Client: The site centers on a tryptophan, so I'd like to start there. The target is a SWIM-type domain-containing protein, and the binder is an 86-residue minibinder that meets it mostly through two helices.
Target sequence: MHSSVIGKIEKANRYARETDRISMDRLSVTFRGDNDTHRVSLEAETWNCNCHYFQSWQTCAHILALQKVLGGMLPEGAQTSLFPSAPESTTLAEPSRA
Starting binder sequence: QSREERRRILRERLAAMSERMVEIFRKQGIEATMTLRREKLPFRFTVTFRVRAKSESQRRFARSHYSFFRDMMADIPNVEIRLRID

This is the structural model for those sequences.
Amino acid sequence: MHSSVIGKIEKANRYARETDRISMDRLSVTFRGDNDTHRVSLEAETWNCNCHYFQSWQTCAHILALQKVLGGMLPEGAQTSLFPSAPESTTLAEPSRA
Amino acid sequence: QSREERRRILRERLAAMSERMVEIFRKQGIEATMTLRREKLPFRFTVTFRVRAKSESQRRFARSHYSFFRDMMADIPNVEIRLRID
Repeated sequence: MHSSVIGKIEKANRYARETDRISMDRLSVTFRGDNDTHRVSLEAETWNCNCHYFQSWQTCAHILALQKVLGGMLPEGAQTSLFPSAPESTTLAEPSRA
Repeated sequence: QSREERRRILRERLAAMSERMVEIFRKQGIEATMTLRREKLPFRFTVTFRVRAKSESQRRFARSHYSFFRDMMADIPNVEIRLRID
């Protein structure tokens, strides 16, 4: 096994642990729910889902799950917020505990 | 920030989300109200939704959206959510 290949694999392993290097701009996924399959998308900071809860809440279990899985790799405005916030969120607000 | 300020912010945010739930029920034609109570020992906010459902379809809608709301709040400490269907 060539040493350059080993070095690249080790670097990849390190990068995989450093998810703050990753910024996601867009995603489109098929999400298999308990009863049905849904399409979930993110464009910049705007989520969309074809499920009923998204129409009512502008969020849903699928989006919340993706926010938990992807965490800080999402743009700040695409990360979870369970409560309404003032226009232009202040960074002086206490940290979320979610 | 003080403990009381954090609790006041939690109350305000919880009230806003709870009013959104009531609005969703009312848009579906379901009569609904909510109450938010602060309990001292142990400290807790309790939100109770009361709905008057006229059909099984409305009852299923109310239970479904209640379960969604409750699950959104599951990771928030010191919050209890309840549903009463008349």
What does the starting binder do with that tryptophan?

Consultant: It surrounds it. The residue is Trp57 of the target, and the binder lays Met17, Arg20, Met21 and Ile24 from helix 1 against it, along with Phe68, Phe69 and Met72 from helix 2. Nearby, the target's Phe83 meets the binder's Leu10, Arg13, Met17, Met73 and Ile76, and the target's Tyr53 shares hydrogen bonds with the binder's Ser64. None of these binders has been made or tested; the structures and the binding effects are all computed. The starting design is the first baseline, and changes carry forward only when they are predicted to strengthen binding.

Client: Trial 1 makes three changes in the binder: isoleucine 24 to asparagine on helix 1, and serine 64 to valine and phenylalanine 69 to tyrosine on helix 2. What happens?

Consultant: Together they are predicted to weaken binding by a wide margin, so the baseline stays. Before the changes, Ile24 touches the target's Ser56 and Trp57, Phe69 lies against Trp57, and Ser64 bonds to Tyr53 through both its backbone and its side chain. The model can't place any of the three new side chains reliably. One likely reason is that asparagine and tyrosine bring polar groups to a nonpolar contact with Trp57, though the trial can't separate the three changes.

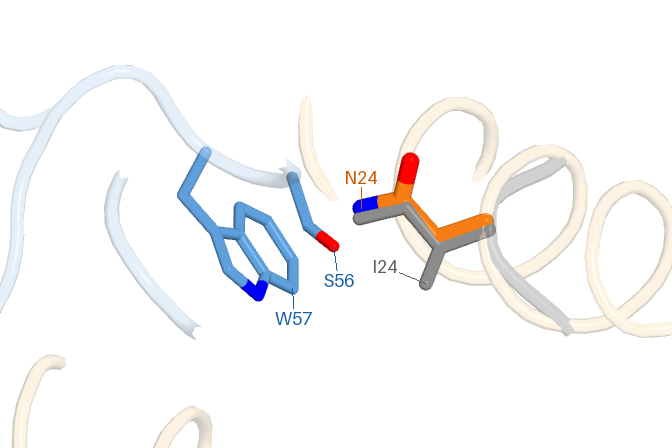
Isoleucine 24 to asparagine, laid onto the earlier design's pose near the target's Ser56 and Trp57, with the old side chain gray, the new one orange and the target's residues blue. In every panel, a dashed line is a polar contact in that particular model; the text follows the consensus of the predictions, so the two can differ.

Client: Trial 2 changes arginine 13 to tyrosine and alanine 16 to methionine on helix 1, and phenylalanine 68 to methionine on helix 2. Does the binder tolerate that?

Consultant: No, computed binding goes down sharply, and the baseline is kept. Phe68 is a broad contact, touching the target's Tyr53, Trp57, Thr59 and Cys60, while Arg13 rests on Phe83 and Ala16 has no steady contact. None of the replacements gets a dependable position. Methionine lacks the flat ring of phenylalanine, which may matter at 68, but the other two changes could share the blame.

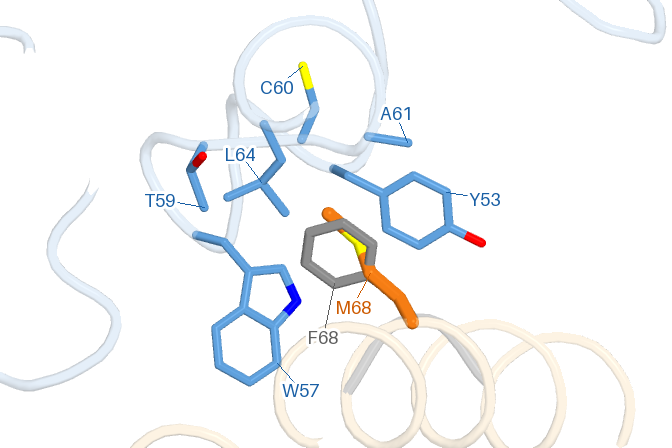
Phenylalanine 68 to methionine, laid onto the earlier design's pose, with the target's Tyr53, Trp57, Thr59, Cys60, Ala61 and Leu64.

Client: Trial 3 pairs leucine 10 to histidine on helix 1 with serine 64 to asparagine on helix 2. Which way does it go?

Consultant: Neither way: predicted binding is about the same, so the baseline remains. Leu10 touches the target's Phe83, and His10 loses that contact. Asn64 keeps the backbone hydrogen bond to Tyr53 but not the side-chain one. The surviving backbone bond may be enough at 64.

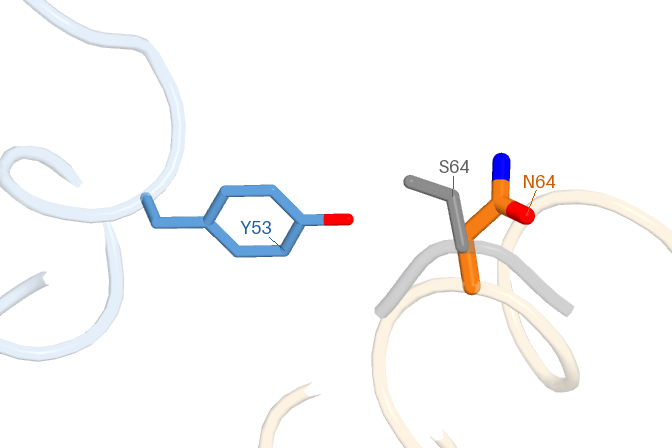
Serine 64 to asparagine beside the target's Tyr53.

Client: Trial 4 puts larger aromatics at two positions: arginine 13 to tryptophan on helix 1 and aspartate 75 to tyrosine in the loop after helix 2. What is the effect?

Consultant: The pair is predicted to weaken binding, and the baseline is unchanged. Arg13 sits against the target's Phe83, and Asp75 forms a salt bridge with the target's Lys68. Neither new side chain is placed with confidence. Tyrosine has no negative charge to pair with Lys68, which may explain part of the loss; tryptophan's share is unknown.

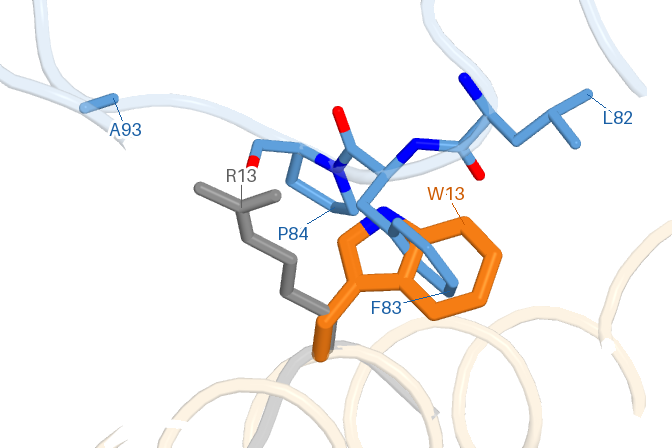
Arginine 13 to tryptophan, laid onto the earlier design's pose, with the target's Leu82, Phe83, Pro84 and Ala93.

Client: In trial 5, leucine 14 to arginine on helix 1 joins phenylalanine 69 to histidine on helix 2. Does either help?

Consultant: Not as a pair: computed binding goes down, and the baseline holds. Leu14 only grazes the target's Phe83, whereas Phe69 rests on Trp57. The model is unsure where both replacements go. Both are more polar than what they replace, a probable mismatch with these aromatic neighbors.

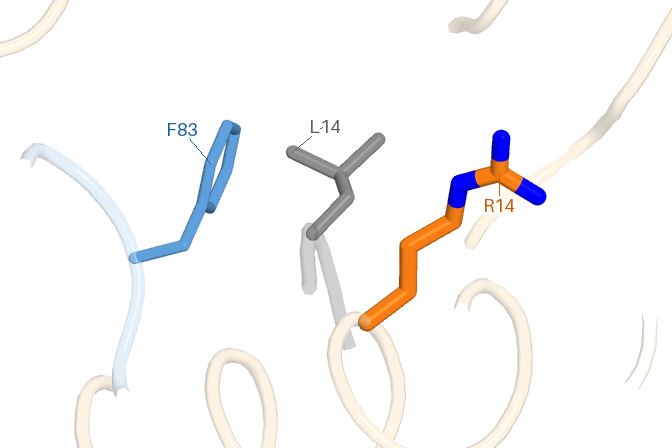
Leucine 14 to arginine, laid onto the earlier design's pose, with the target's Phe83.

Client: Trial 6 combines arginine 6 to isoleucine on helix 1 with phenylalanine 69 to glutamate and methionine 72 to leucine on helix 2. How does it fare?

Consultant: Badly: the combination is predicted to weaken binding by a large amount, so it is dropped. Phe69 and Met72 both touch the target's Trp57, and Met72 also reaches Leu64; Arg6 has no steady contact. No new side chain settles into a trustworthy position. Glutamate's negative charge is a poor match for the nonpolar contact at 69, which makes it a suspect rather than a proven cause.

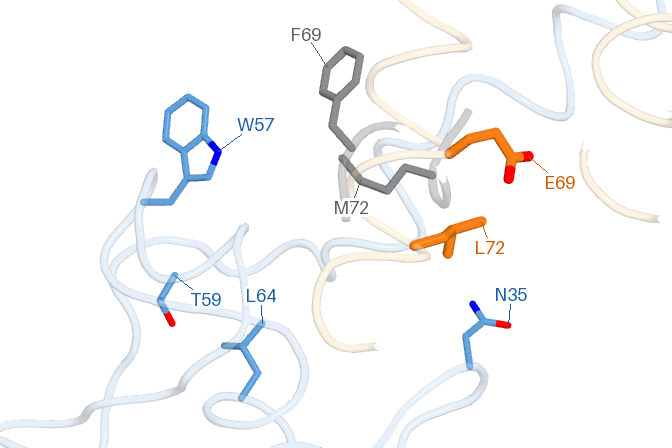
Methionine 72 to leucine and phenylalanine 69 to glutamate, with the target's Asn35, Trp57, Thr59 and Leu64.

Client: Trial 7 changes arginine 6 to leucine on helix 1 and phenylalanine 68 to methionine on helix 2. Is the result any different with this partner?

Consultant: It still falls short: computed binding goes down, and the baseline stays in place. Arg6 has no steady contact to lose, while Phe68 covers the target's Tyr53, Trp57, Thr59 and Cys60. The model settles on no clear position for either replacement. As in trial 2, the missing ring at 68 may be costly, yet methionine has had company both times.

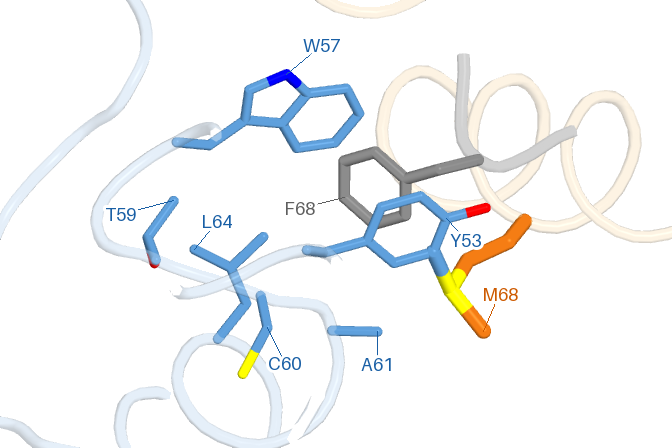
Phenylalanine 68 to methionine, with the target's Tyr53, Trp57, Thr59, Cys60, Ala61 and Leu64.

Client: Trial 8 takes leucine 14 to alanine and methionine 17 to lysine on helix 1, plus isoleucine 76 to leucine in the loop after helix 2. What do the predictions say?

Consultant: They show a large drop in binding, and the baseline is retained. Met17 touches four target residues, Trp57, Leu82, Phe83 and Pro84. Ile76 meets Leu82 and Phe83, and Leu14 has only a slight contact with Phe83. All three replacements lack a reliable placement. Lysine's charge probably suits that nonpolar cluster poorly, but the trial doesn't isolate it.

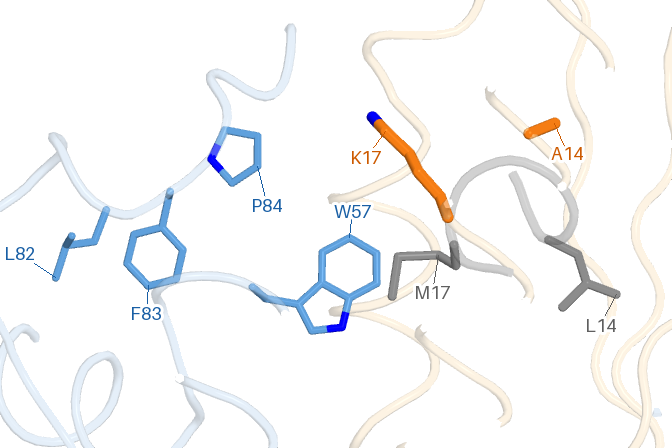
Methionine 17 to lysine and leucine 14 to alanine, with the target's Trp57, Leu82, Phe83 and Pro84.

Client: Trial 9 has leucine 10 to isoleucine and methionine 21 to leucine on helix 1, and histidine 65 to glutamine on helix 2. Any movement?

Consultant: Essentially none: predicted binding holds level, and the baseline is not replaced. Ile10 keeps the target's Phe83 and adds Pro84, Leu21 stays on Trp57, and Gln65 keeps Tyr53 while gaining a hydrogen bond to Trp57. The two nonpolar swaps are close in character, which likely explains why their contacts survive. The extra hydrogen bond brings no predicted gain.

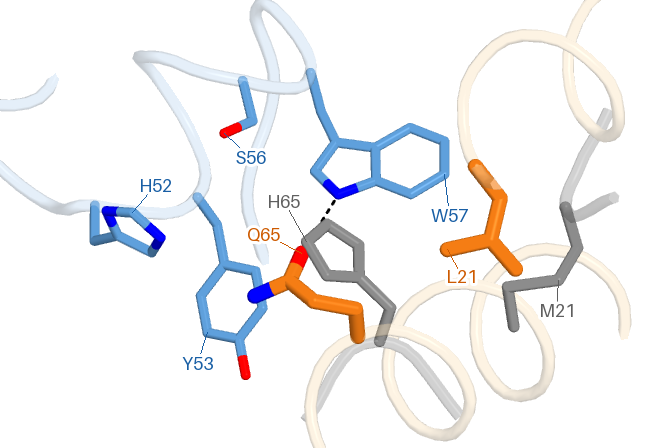
Histidine 65 to glutamine and methionine 21 to leucine, with the target's His52, Tyr53, Ser56 and Trp57.

Client: Trial 10 changes isoleucine 24 to valine on helix 1, and phenylalanine 68 to tyrosine and methionine 72 to glutamate on helix 2. Where does that leave binding?

Consultant: Much weaker, by prediction, so the baseline survives. Ile24 touches the target's Ser56 and Trp57, Phe68 spans Tyr53, Trp57, Thr59 and Cys60, and Met72 meets Trp57 and Leu64. The new side chains have no dependable positions. A charged glutamate in place of Met72 is a plausible cause, but valine and tyrosine can't be cleared or blamed.

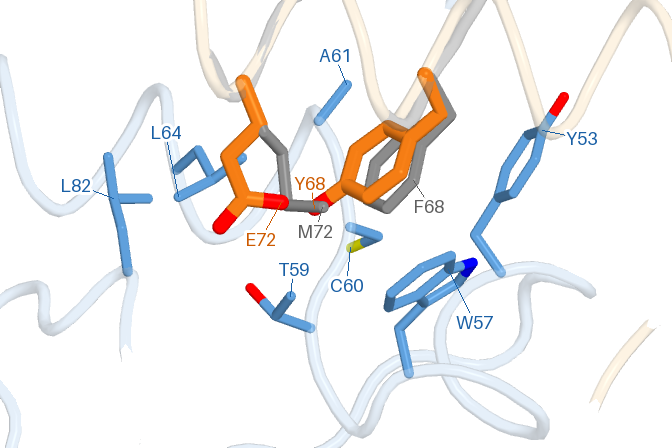
Phenylalanine 68 to tyrosine and methionine 72 to glutamate, laid onto the earlier design's pose, with the target's Tyr53, Trp57, Thr59, Cys60, Ala61, Leu64 and Leu82.

Client: Trial 11 brings arginine 20 to threonine on helix 1 and isoleucine 76 to phenylalanine in the loop. What comes of it?

Consultant: Computed binding barely moves, and the baseline stands. Thr20 still touches the target's Trp57, and Phe76 keeps Phe83 but loses Leu82. The whole binder also shifts on the target, so these few contacts don't fully explain the balance.

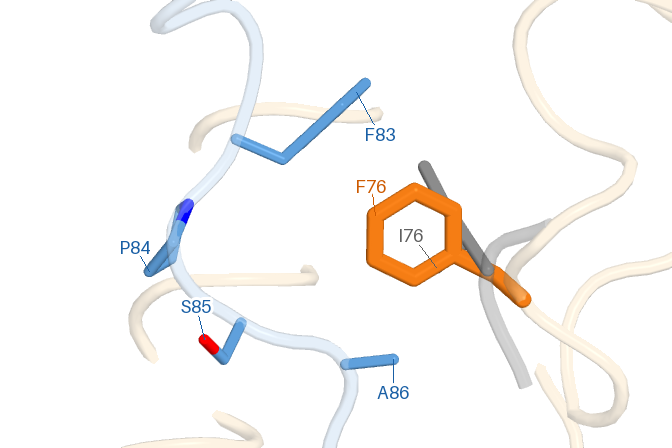
Isoleucine 76 to phenylalanine, with the old binder laid onto the new pose, near the target's Phe83, Pro84, Ser85 and Ala86.

Client: Trial 12 changes glutamine 28 to glutamate at helix 1, proline 42 to tyrosine in a loop, and phenylalanine 69 to leucine on helix 2. What is the verdict?

Consultant: This set is predicted to strengthen binding and becomes the new baseline. Leu69 keeps the target's Trp57 and adds Phe83; positions 28 and 42 have no steady contact before or after. The pose shifts too. Arg13 trades its packing on Phe83 for side-chain hydrogen bonds to the backbone of Ser81, Leu82 and Phe83, while Phe68 loses Thr59 and Met72 loses Trp57. Leucine is nonpolar like phenylalanine, which may be why 69 accepts it, but the gain belongs to the set.

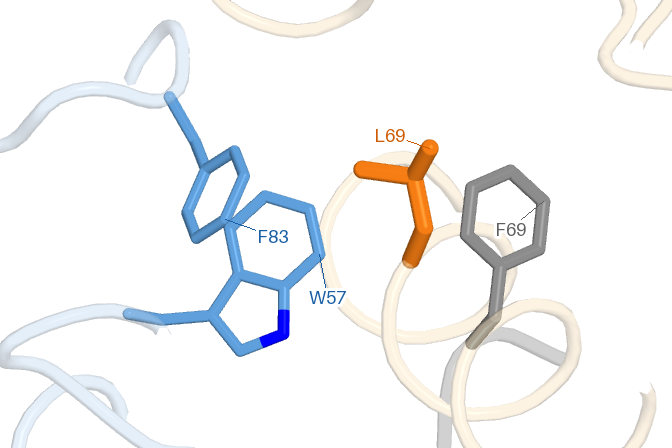
Phenylalanine 69 to leucine, with the target's Trp57 and Phe83.

Client: Trial 13 builds on that with arginine 20 to lysine on helix 1 and leucine 41 to arginine. Does the baseline change again?

Consultant: Yes, computed binding goes up, and both changes are carried forward. Arg20 had been touching the target's Trp57 and hydrogen-bonding to its backbone. Lys20 still touches Trp57, adds Leu82, and bonds to Gln58 instead. Lysine keeps the positive charge, and its long chain may serve both kinds of contact. Position 41 shows no steady contact either way, so its share is unclear.

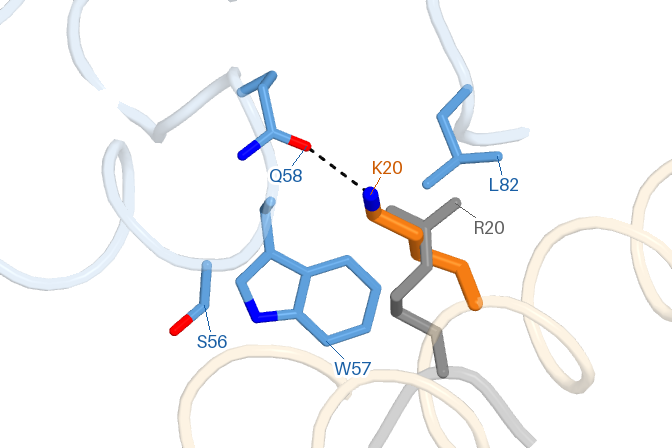
Arginine 20 to lysine, with the target's Ser56, Trp57, Gln58 and Leu82.

Client: Trial 14 introduces two histidines, arginine 13 to histidine on helix 1 and isoleucine 76 to histidine in the loop. How do they do?

Consultant: Together they are predicted to strengthen binding, giving a new baseline. His13 keeps contact with the target's Pro84 and the hydrogen bonds to the backbone of Ser81 and Leu82, losing only the one to Phe83. His76 still touches Pro84 and Ala86, and now hydrogen-bonds to the backbone of Ser85. Elsewhere, Leu14 gains Pro84 and Met17 gains Leu82. Histidine probably suits this stretch because it combines a ring with polar atoms.

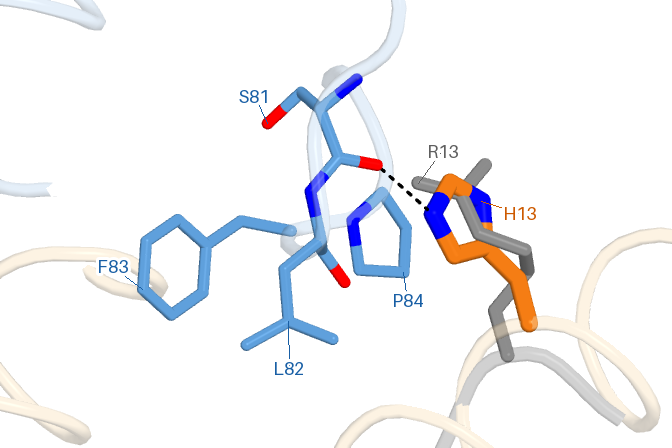
Arginine 13 to histidine, with the target's Ser81, Leu82, Phe83 and Pro84.

Client: Trial 15 tries leucine 69 to aspartate on helix 2 and asparagine 78 to glutamate in the loop beyond it. What is the outcome?

Consultant: The two are predicted to weaken binding severely, so the baseline from trial 14 remains. Leu69 touches the target's Trp57 and Phe83, and Asn78 touches Leu92. Neither acidic replacement is placed reliably. A negative charge at 69 likely clashes in character with those two aromatics, though glutamate 78 may contribute.

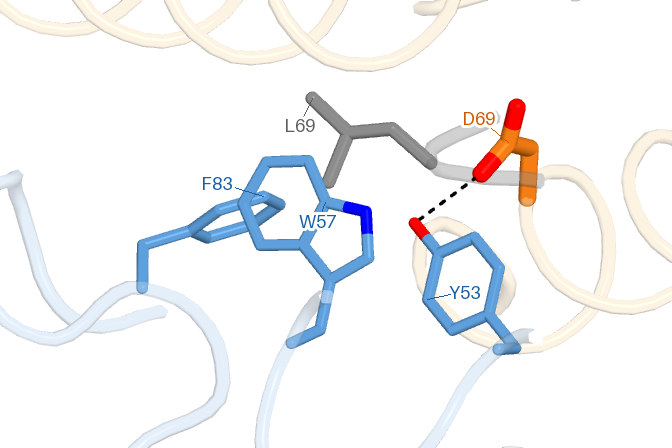
Leucine 69 to aspartate, with the target's Tyr53, Trp57 and Phe83.

Client: Trial 16 changes leucine 10 to glycine and isoleucine 24 to tryptophan, both on helix 1. Is it an improvement?

Consultant: No, computed binding goes down by a large margin, and the baseline is kept. Leu10 touches the target's Pro84, and Ile24 touches Ser56 and Trp57. The model gives neither replacement a firm position. Tryptophan is much bulkier than isoleucine and may not fit at 24, but glycine's effect can't be separated.

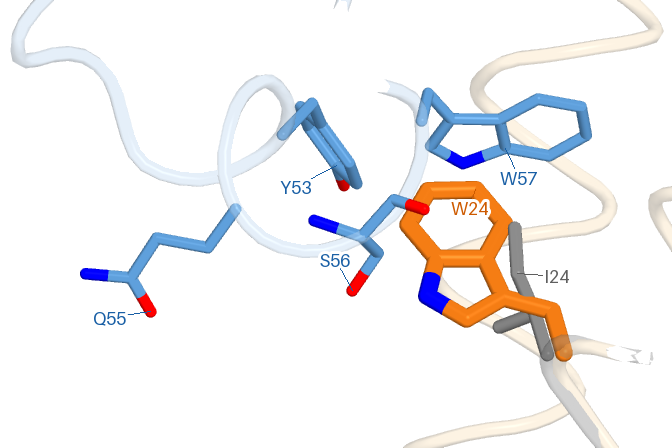
Isoleucine 24 to tryptophan, laid onto the earlier design's pose, with the target's Tyr53, Gln55, Ser56 and Trp57.

Client: Which design is the overall best, then?

Consultant: The one from trial 14, predicted to bind far more strongly than the starting design. It carries His13, Lys20, Glu28, Arg41, Tyr42, Leu69 and His76.
Final binder sequence: QSREERRRILREHLAAMSEKMVEIFRKEGIEATMTLRREKRYFRFTVTFRVRAKSESQRRFARSHYSFLRDMMADHPNVEIRLRID

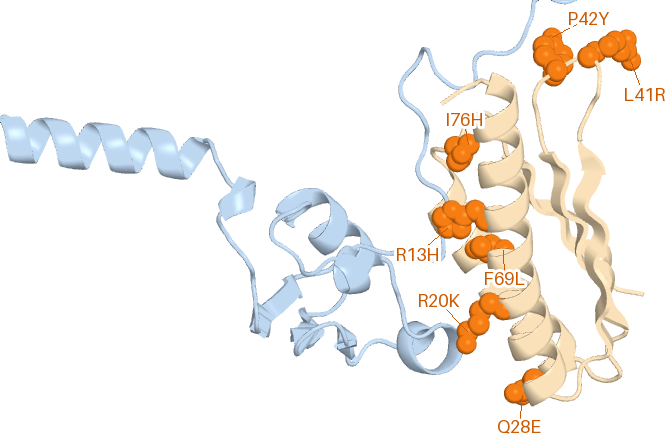
The whole final complex, with the target pale blue, the binder pale orange, and the side chains that differ from the start shown as orange spheres.

Client: What does this target want from a binder?

Consultant: Above all, the predictions favor a nonpolar surface around the target's Trp57 and Phe83. In the binder, Met17, Met21, Ile24, Phe68, Leu69 and Met72 supply most of it. Position 69 gives the clearest pattern: tyrosine, histidine, glutamate and aspartate all appear in weakened sets, while leucine appears in a strengthened one. Phe68 is best left alone, since methionine and tyrosine both come with losses. The same caution covers Ile24, and charge is best avoided at 17 and 72. Every trial mixes changes, so these are patterns rather than proofs.

Along the target's stretch from Ser81 to Ala86, the predictions favor side chains that can both touch the surface and hydrogen-bond to the backbone, as His13 and His76 do. Tyrosine and tryptophan at 13 appear only in weakened sets. At 20, a long, positively charged lysine reaches Trp57, Leu82 and Gln58. Ser64 holds Tyr53, where its backbone bond seems to matter more than its side-chain one, given that asparagine is tolerated.

Some positions look forgiving: 10 accepts histidine or isoleucine, 21 accepts leucine, and 65 accepts glutamine, all without a predicted cost. The gains at 28, 41 and 42 remain unexplained by contacts, so they offer no rule to copy.